User: The target is a type II toxin-antitoxin system RelE/ParE family toxin from Verrucomicrobiota.
Target sequence: MDRRLVWTEKASGDIEATVRYIARRDPGAAARMGLGIYDRAQILLTQPEAGTILDEQRDGGWRKLIFRRWKIVYAIRGDAVIVGRVWPAAMGEADMQTPL
Starting minibinder, 83 residues: NKKLEELDKKIKKFFEKAEKRPEIKKTAKKIKEEYVGEKEMTEAEKMADTLIRLLLLLGNAQDPELIKIAKELIEELIKIMAQ

This is the structural model for those sequences.
Amino acid sequence: MDRRLVWTEKASGDIEATVRYIARRDPGAAARMGLGIYDRAQILLTQPEAGTILDEQRDGGWRKLIFRRWKIVYAIRGDAVIVGRVWPAAMGEADMQTPL
Amino acid sequence: NKKLEELDKKIKKFFEKAEKRPEIKKTAKKIKEEYVGEKEMTEAEKMADTLIRLLLLLGNAQDPELIKIAKELIEELIKIMAQ
């Protein structure tokens, strides 16, 4: 409506890798997880500030929205919400220094 | 499998409809080209690959009608997987 949701190539690749990994063992779980991630991100169209600021030392305005074991990493850019990464919620946050 | 063949036809029609939308035309074309690959895959591998491609398109679709159709196709695929 007011905003559009945009998934970068990196975010799309993150989704592909996660879904493919799960689907080899449990395709139903993979489908539910993939849908859940996209459904959770949909709230950003009406509540773009629902996620917490990713890191105070970062000046790109990146935020994270948690879904189960994943972080949906996004930024607000004008009328778009840009999902830059979908990252494991565990300790794997290292690669947010690179522009998305 | 007859159910999977019917779903495959629906998915191909969906990709063709999606690529007519300017905002996702390039993404939809790329996904469609990758979907119709001629590689030898098991049925399980084909289902996983199909799921991934539908999810990729879903993430970039902005038309509520396309989003609804994509979700319905994914749910239909889940039912086939669960058999």
């Amino acid at each position: 409506m007011d905003r559009r949701l945009v998934w970068t190539e990196k975010a799309s690749g993150d989704i592909e890798a996660t879904v493919r990994y799960i689907a080899r063992r449990d395709p139903g779980a993979a489908a539910r997880m993939g849908l859940g991630i996209y459904d959770r991100a949909q709230i950003l169209l009406t509540q773009p500030e629902a996620g917490t600021i990713l890191d105070e030392q970062r000046d790109g305005g990146w935020r994270k929205l948690i879904f189960r074991r994943w972080k949906i990493v996004y930024a607000i850019r004008g009328d778009a919400v840009i999902v830059g990464r979908v990252w494991p919620a565990a300790m794997g946050e290292a690669d947010m220094q690179t522009p998305l | 499998n007859k159910k999977l063949e019917e779903l495959d036809k629906k998915i191909k029609k969906f990709f063709e409809k999606a690529e007519k939308r300017p905002e996702i035309k390039k993404t939809a074309k790329k996904i469609k080209e990758e979907y119709v690959g001629e590689k030898e895959m098991t049925e399980a591998e084909k289902m996983a690959d199909t799921l991934i491609r539908l999810l990729l398109l879903l993430g970039n679709a902005q038309d509520p009608e396309l989003i609804k159709i994509a979700k319905e196709l994914i749910e239909e695929l889940i039912k086939i997987m669960a058999q």
Every structure here is modelled, and every statement about binding is a computed prediction, not a measurement. The first round makes p.Glu23Lys, in a loop of the binder. What happens?

Model: The change comes out ahead in the prediction, so Lys23 joins the template. Neither Glu23 before nor Lys23 after has a steady contact with the target. The charge at this loop position flips from negative to positive, but the contacts don't show why that helps. The one new feature, binder Arg53 coming close to the target's Arg20, sets two positive charges near each other and is hardly a reason for a gain.

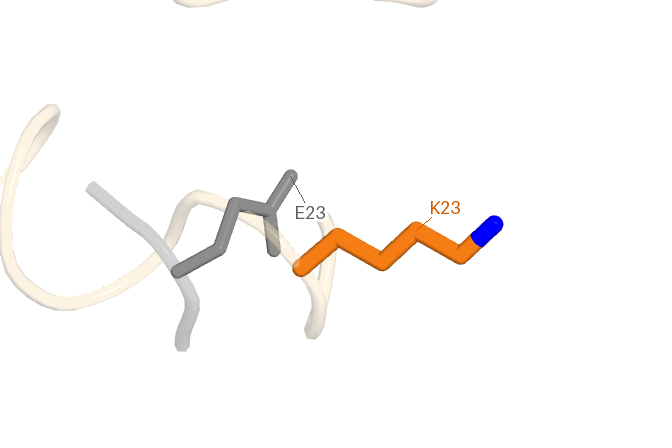
Close-up of p.Glu23Lys, with the old side chain gray and the new one orange; no target residue (these would be blue) is close enough to be drawn. The close-ups each come from a single predicted structure, whose polar contacts are dashed; the text follows the consensus of the predictions, so the two can differ.

User: Next is p.Glu45Gln, on the binder's third helix. It removes a negative charge but keeps nearly the same size. Does that matter?

Model: Not noticeably: predicted affinity stays about level, and the template keeps Glu45. The old side chain only grazes the target's Arg20, and Gln45 has no steady contact at all. An interaction that slight probably had little to lose.

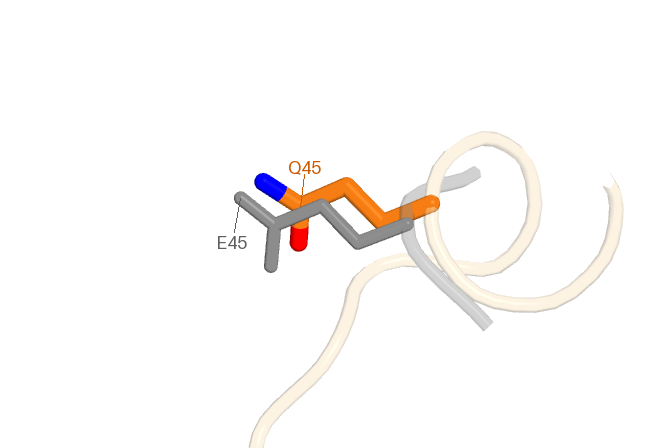
Close-up of p.Glu45Gln, with no target residue near enough to be drawn.

User: And p.Glu45Asp at the same position, which keeps the charge on a shorter side chain?

Model: This one is less likely to bind, by the model, so Glu45 stays. Asp45 also loses the faint touch on Arg20. Elsewhere, binder Lys30 gains a salt bridge with the target's Glu9, yet the result is still worse. Since Gln45 lost the same touch at no cost, that loss can't be the explanation, and the contacts offer no other.

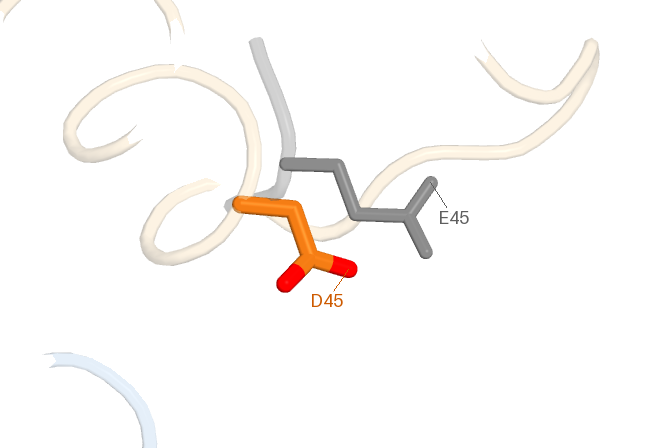
Close-up of p.Glu45Asp, with no target residue near enough to be drawn.

User: The following round trims a large greasy side chain on the third helix: p.Leu57Ala. What does the model say?

Model: It is predicted to weaken binding, and Leu57 is kept. Neither residue steadily touches the target, so the cost isn't a lost direct contact. Leucine's greasy bulk may instead support the binder's own packing, though that is only an inference. Binder Met81 does gain a contact with the target's Gly28, and Arg53 moves away from Arg20, but neither rescues the change.

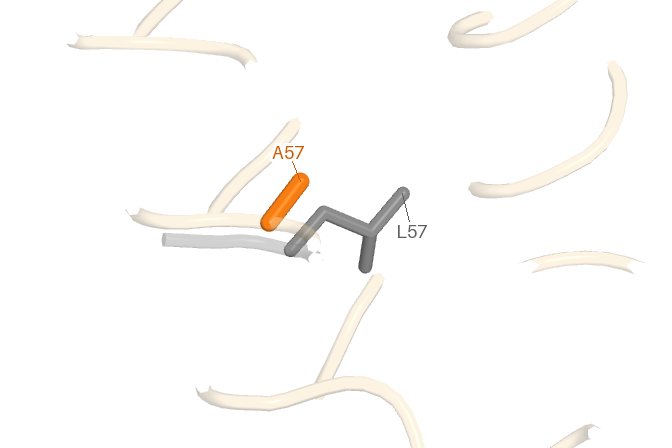
Close-up of p.Leu57Ala, with no target residue near enough to be drawn.

User: Now the fourth helix, with p.Lys71Tyr. A flat aromatic ring replaces a flexible positive chain. How does it fare?

Model: It is inferior by the score, and Lys71 remains. In the template, Lys71 lies against the target's Tyr38 and forms a salt bridge with Asp39. Tyr71 reaches Leu35 and Asp39, with a hydrogen bond to the latter, but gives up the contact with Tyr38. Tyrosine is normally uncharged, so it can't replace the salt bridge, which is a likely part of the cost.

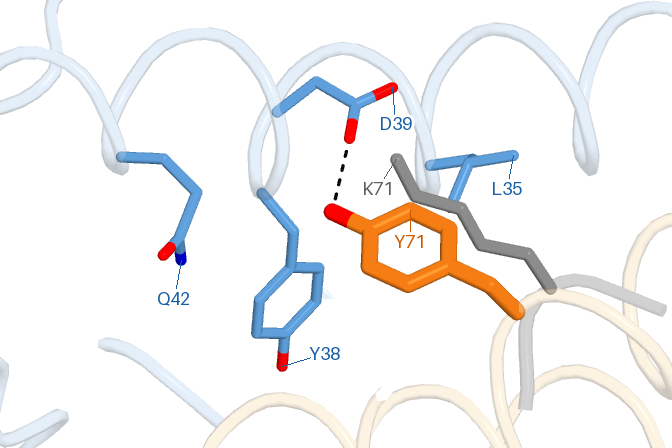
Close-up of p.Lys71Tyr beside target residues Leu35, Tyr38, Asp39 and Gln42.

User: What about adding bulk on the third helix, with p.Ala48Tyr?

Model: Predicted affinity falls, and Ala48 stays. The small alanine just brushes the target's Ala23, whereas Tyr48 settles firmly against it. Binder Ile78 also picks up a contact with Arg32. More contact is not a better score here; perhaps the large ring is simply too big for a place where alanine fits.

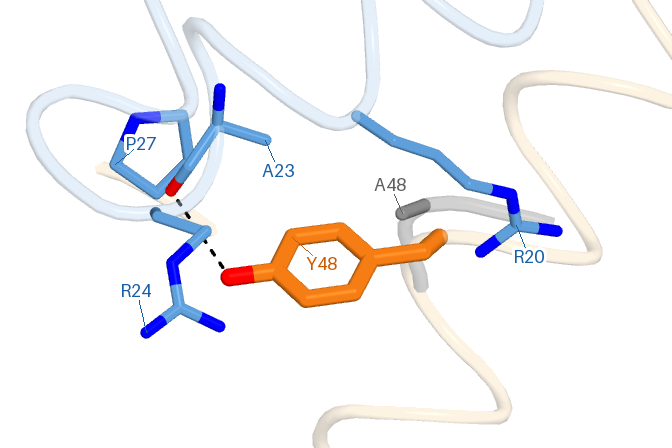
Close-up of p.Ala48Tyr near target residues Arg20, Ala23, Arg24 and Pro27.

User: Back at position 71, p.Lys71His brings a smaller ring that can still form hydrogen bonds. Is it any better than lysine?

Model: No, it comes out behind in the prediction, and lysine holds its place. His71 touches Leu35 and hydrogen-bonds to Asp39, but the salt bridge and the contact with Tyr38 both go. Histidine is mostly neutral near pH 7, so it probably answers Asp39's negative charge less well. A new salt bridge between binder Lys30 and target Glu9 doesn't make up for it.

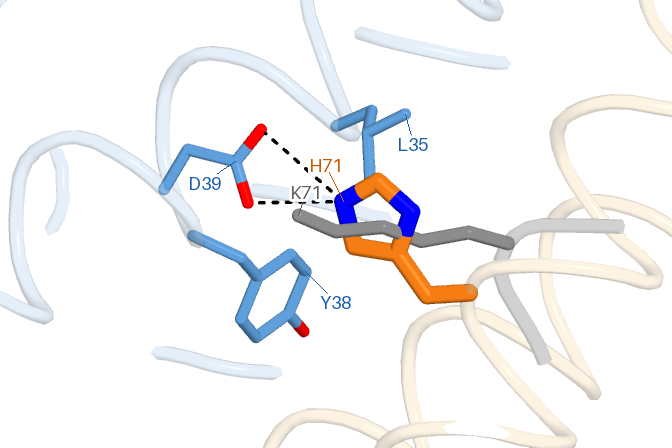
Close-up of p.Lys71His beside target residues Leu35, Tyr38 and Asp39.

User: One turn along the same helix, p.Glu75Arg reverses a charge. What is the effect?

Model: The model expects weaker binding, so Glu75 stays. That residue has only a marginal touch on the target's Leu35, and Arg75 has no steady contact. Two contacts appear elsewhere: Leu58's backbone hydrogen-bonds to Tyr38, and Met81 meets Gly28. Nothing in this list accounts for the drop.

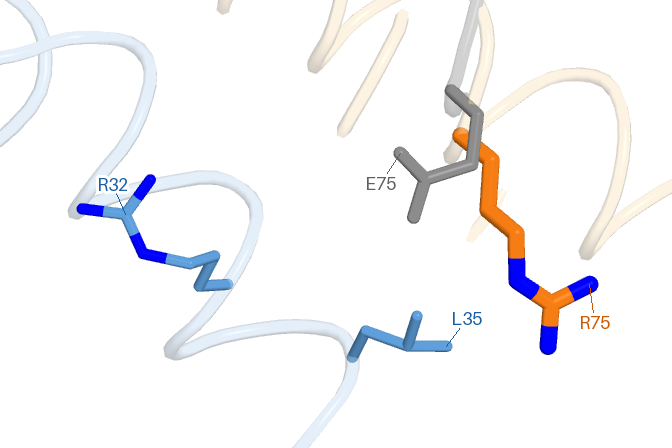
Close-up of p.Glu75Arg near target residues Arg32 and Leu35.

User: Then p.Lys71Arg, which keeps the positive charge. Can arginine stand in for lysine?

Model: Not by the score: it is inferior to the template, which keeps Lys71. Arg71 preserves the salt bridge with Asp39 but loses the packing against Tyr38. That loss is shared by tyrosine, histidine and arginine at this position, so it is a plausible common cause. Charge alone seems not to be enough.

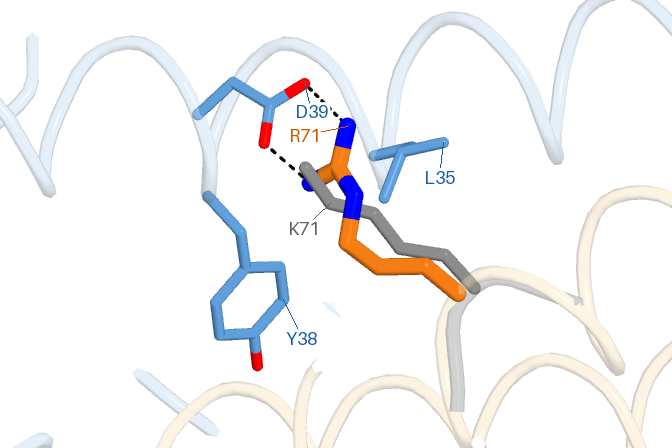
Close-up of p.Lys71Arg beside target residues Leu35, Tyr38 and Asp39.

User: Near the start of the fourth helix, p.Ile67Gln swaps a greasy side chain for a polar one. Which way does that go?

Model: Neither way; the prediction is about even, and Ile67 is retained. The isoleucine only skims the target's Tyr38, while Gln67 hydrogen-bonds to it. Binder Gln62 also gains a hydrogen bond to the backbone of Leu5, and Ile78 reaches Arg32. The new polar contacts may be offset by the loss of a greasy side chain, leaving no net gain.

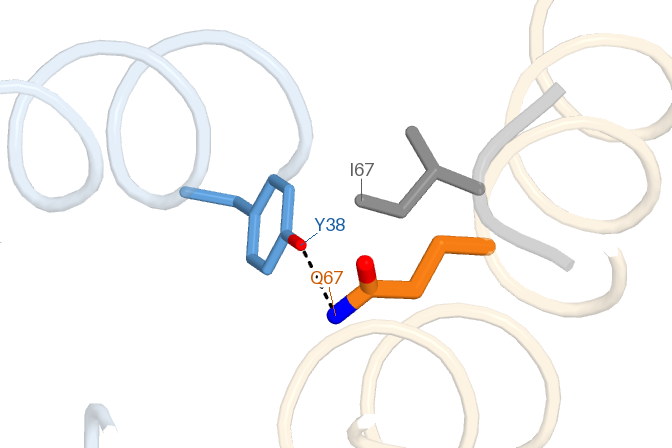
Close-up of p.Ile67Gln beside target residue Tyr38.

User: On the third helix, p.Ile52Met exchanges one greasy side chain for a longer, more flexible one. Does it hold up?

Model: It is less likely to bind, by the model, and Ile52 stays. Isoleucine packs against the target's Glu16, Val19 and Arg20. Methionine keeps the first two and trades Arg20 for Ile15. The number of neighbours hardly changes, so the cost may come from methionine's extra flexibility.

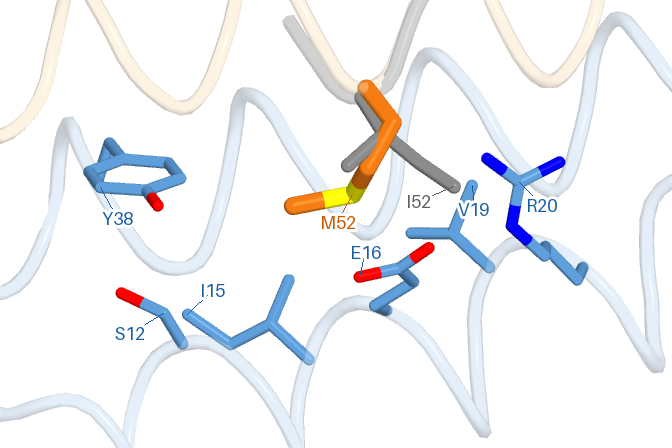
Close-up of p.Ile52Met among target residues Ser12, Ile15, Glu16, Val19, Arg20 and Tyr38.

User: p.Asp49Glu keeps the charge and lengthens the side chain. What becomes of it?

Model: The change is predicted to weaken binding, so Asp49 remains. Both versions form a salt bridge with the target's Arg20. As the charge pairing survives, the extra length is the likelier problem, though the contacts don't show how.

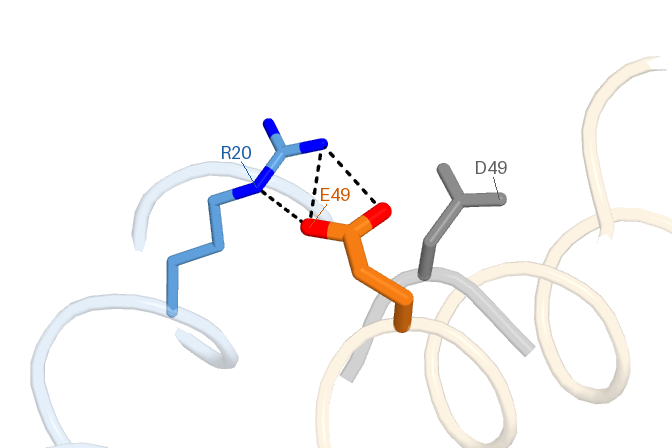
Close-up of p.Asp49Glu beside target residue Arg20.

User: p.Ile78Phe puts an aromatic ring on the fourth helix, where the binder meets target Ala31. Is the larger side chain useful?

Model: It comes out behind, and Ile78 is kept. Phe78 still packs on Ala31 and adds Gly28 and Arg32, yet the predicted affinity falls. As with Tyr48, a wider footprint doesn't bring a better score. The ring may be too bulky for this spot.

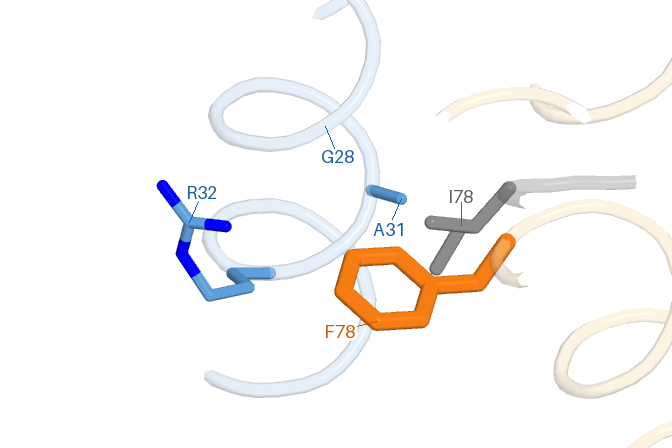
Close-up of p.Ile78Phe among target residues Gly28, Ala31 and Arg32.

User: Position 75 again, this time p.Glu75Gln: similar in size, but neutral. The result?

Model: Inferior by the score, so glutamate stays. Gln75 grazes Leu35 just as Glu75 does, so the target contact is unchanged. The missing negative charge is the obvious difference, but whether it causes the drop needs another variant to test.

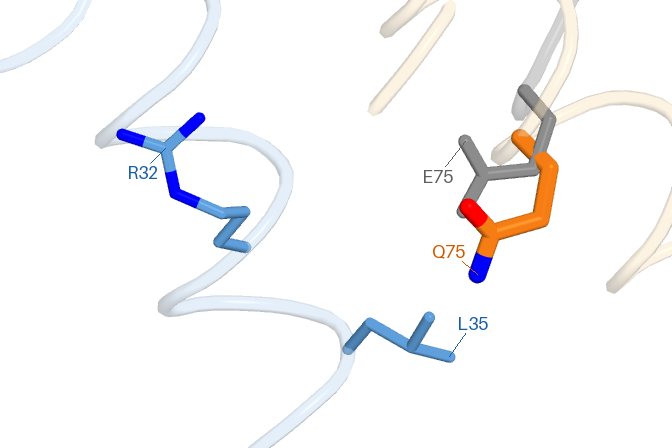
Close-up of p.Glu75Gln near target residues Arg32 and Leu35.

User: Does p.Glu75Ala, which removes both the charge and most of the side chain, settle that?

Model: It argues against it. The model rates Ala75 about equal to the template, which still keeps Glu75. Alanine has no charge and loses the slight touch on Leu35, yet costs nothing noticeable. So neither the charge nor that touch seems essential, and the poorer results for arginine and glutamine remain unexplained.

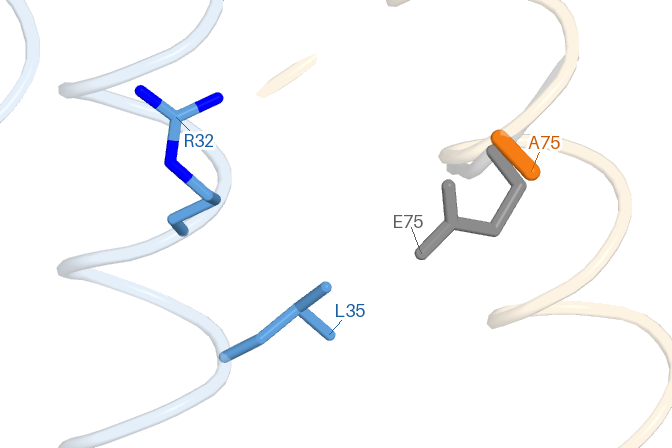
Close-up of p.Glu75Ala near target residues Arg32 and Leu35.

User: p.Ile52Lys now places a positive charge where a greasy side chain packs. What follows?

Model: Predicted affinity rises by a large margin, and Lys52 enters the template. The binder also shifts on the target. Ile52 packed on Glu16, Val19 and Arg20; Lys52 lies against Ser12, Gly13 and Glu16. A positive chain beside Glu16, and no longer against Arg20, is sensible charge matching and may explain part of the gain. In the new pose, Lys30 forms a salt bridge with Glu9 and Leu51 packs on Glu16. The price is Asp49's salt bridge with Arg20 and Leu51's contacts with Ala30 and Ala31. With so much moving, the benefit can't be pinned on one contact.

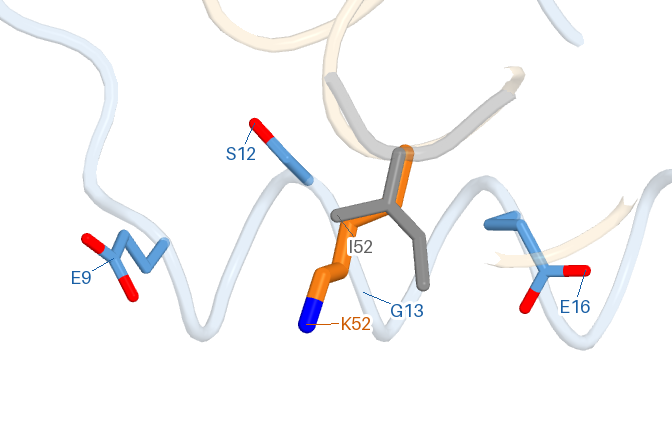
Close-up of p.Ile52Lys with the old binder laid onto the new pose, beside target residues Glu9, Ser12, Gly13 and Glu16.

User: Working from that shifted pose, p.Met81Glu puts an acid near the end of the fourth helix. What does it do?

Model: It is far less likely to bind, by the model, and Met81 stays. The methionine packs on the target's Arg20; Glu81 sits against Pro27 and Gly28 instead. The pose moves again: Lys30 loses its salt bridge with Glu9, and Leu51 leaves Glu16 to return to Ala30 and Ala31. A charged side chain is a poor match for proline and glycine, which may contribute, but the shift clouds any single cause.

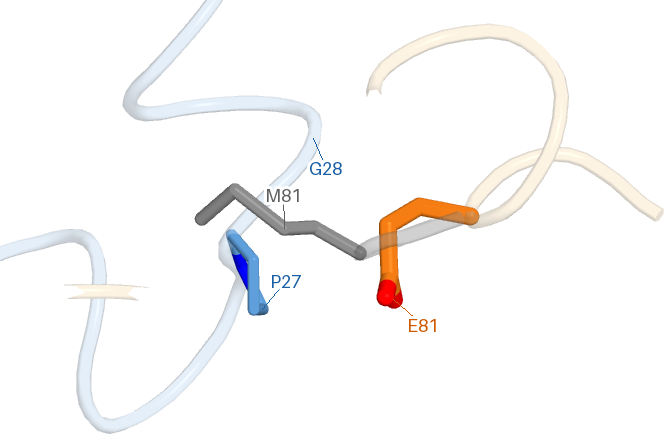
Close-up of p.Met81Glu with the old binder laid onto the new pose, beside target residues Pro27 and Gly28.

User: p.Glu45Gln returns, now on the template carrying Lys23 and Lys52. Does the new setting alter the answer?

Model: Yes: this time the change is superior by the score, and Gln45 is carried forward. Neither side chain steadily touches the target in this pose, so the contacts don't explain the gain. The same change was neutral before the shift, which suggests that its value depends on the surroundings.

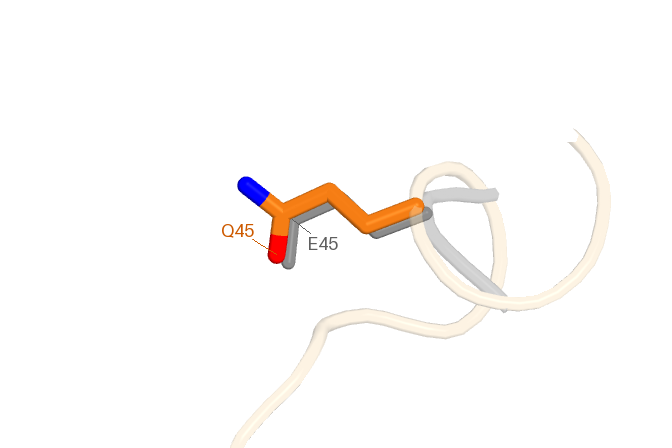
Close-up of p.Glu45Gln in the shifted pose, with no target residue near enough to be drawn.

User: Which design is the overall best, then?

Model: It is the one carrying p.Glu23Lys, p.Ile52Lys and p.Glu45Gln, predicted to bind far better than the start.
Final design: NKKLEELDKKIKKFFEKAEKRPKIKKTAKKIKEEYVGEKEMTEAQKMADTLKRLLLLLGNAQDPELIKIAKELIEELIKIMAQ

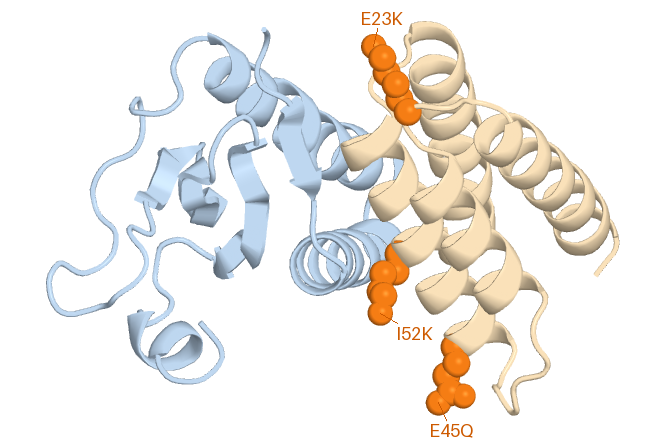
The whole final complex, with the target pale blue, the binder pale orange and the side chains that differ from the start shown as orange spheres.

User: What does this target want from a binder?

Model: The predictions favor positive side chains facing its acidic residues. Lys52 lies by Glu16, Lys30 pairs with Glu9, and Lys71 pairs with Asp39 while packing on Tyr38. At 71, tyrosine, histidine and arginine all score worse, so both roles seem to count.

Between these charges, the modelled interface is greasy. Leu51, Leu55 and Leu56 pack along the target's helix around Glu9 to Val19, while Ile78 covers Val19, Pro27, Ala30 and Ala31. Ile78 is favored over phenylalanine, and Ala48 over tyrosine, so avoid adding bulk just to gain contacts. Keep Met81 greasy rather than acidic.

Positions with little or no contact still matter. Leu57 is better kept than cut to alanine, and Lys23 and Gln45 help for reasons the contacts don't reveal, Gln45 only in the shifted pose. At 75, glutamate or alanine is favored over glutamine or arginine. Asp49 was preferred to glutamate before the shift, but its salt bridge is lost in the better pose, so that lesson may not carry over.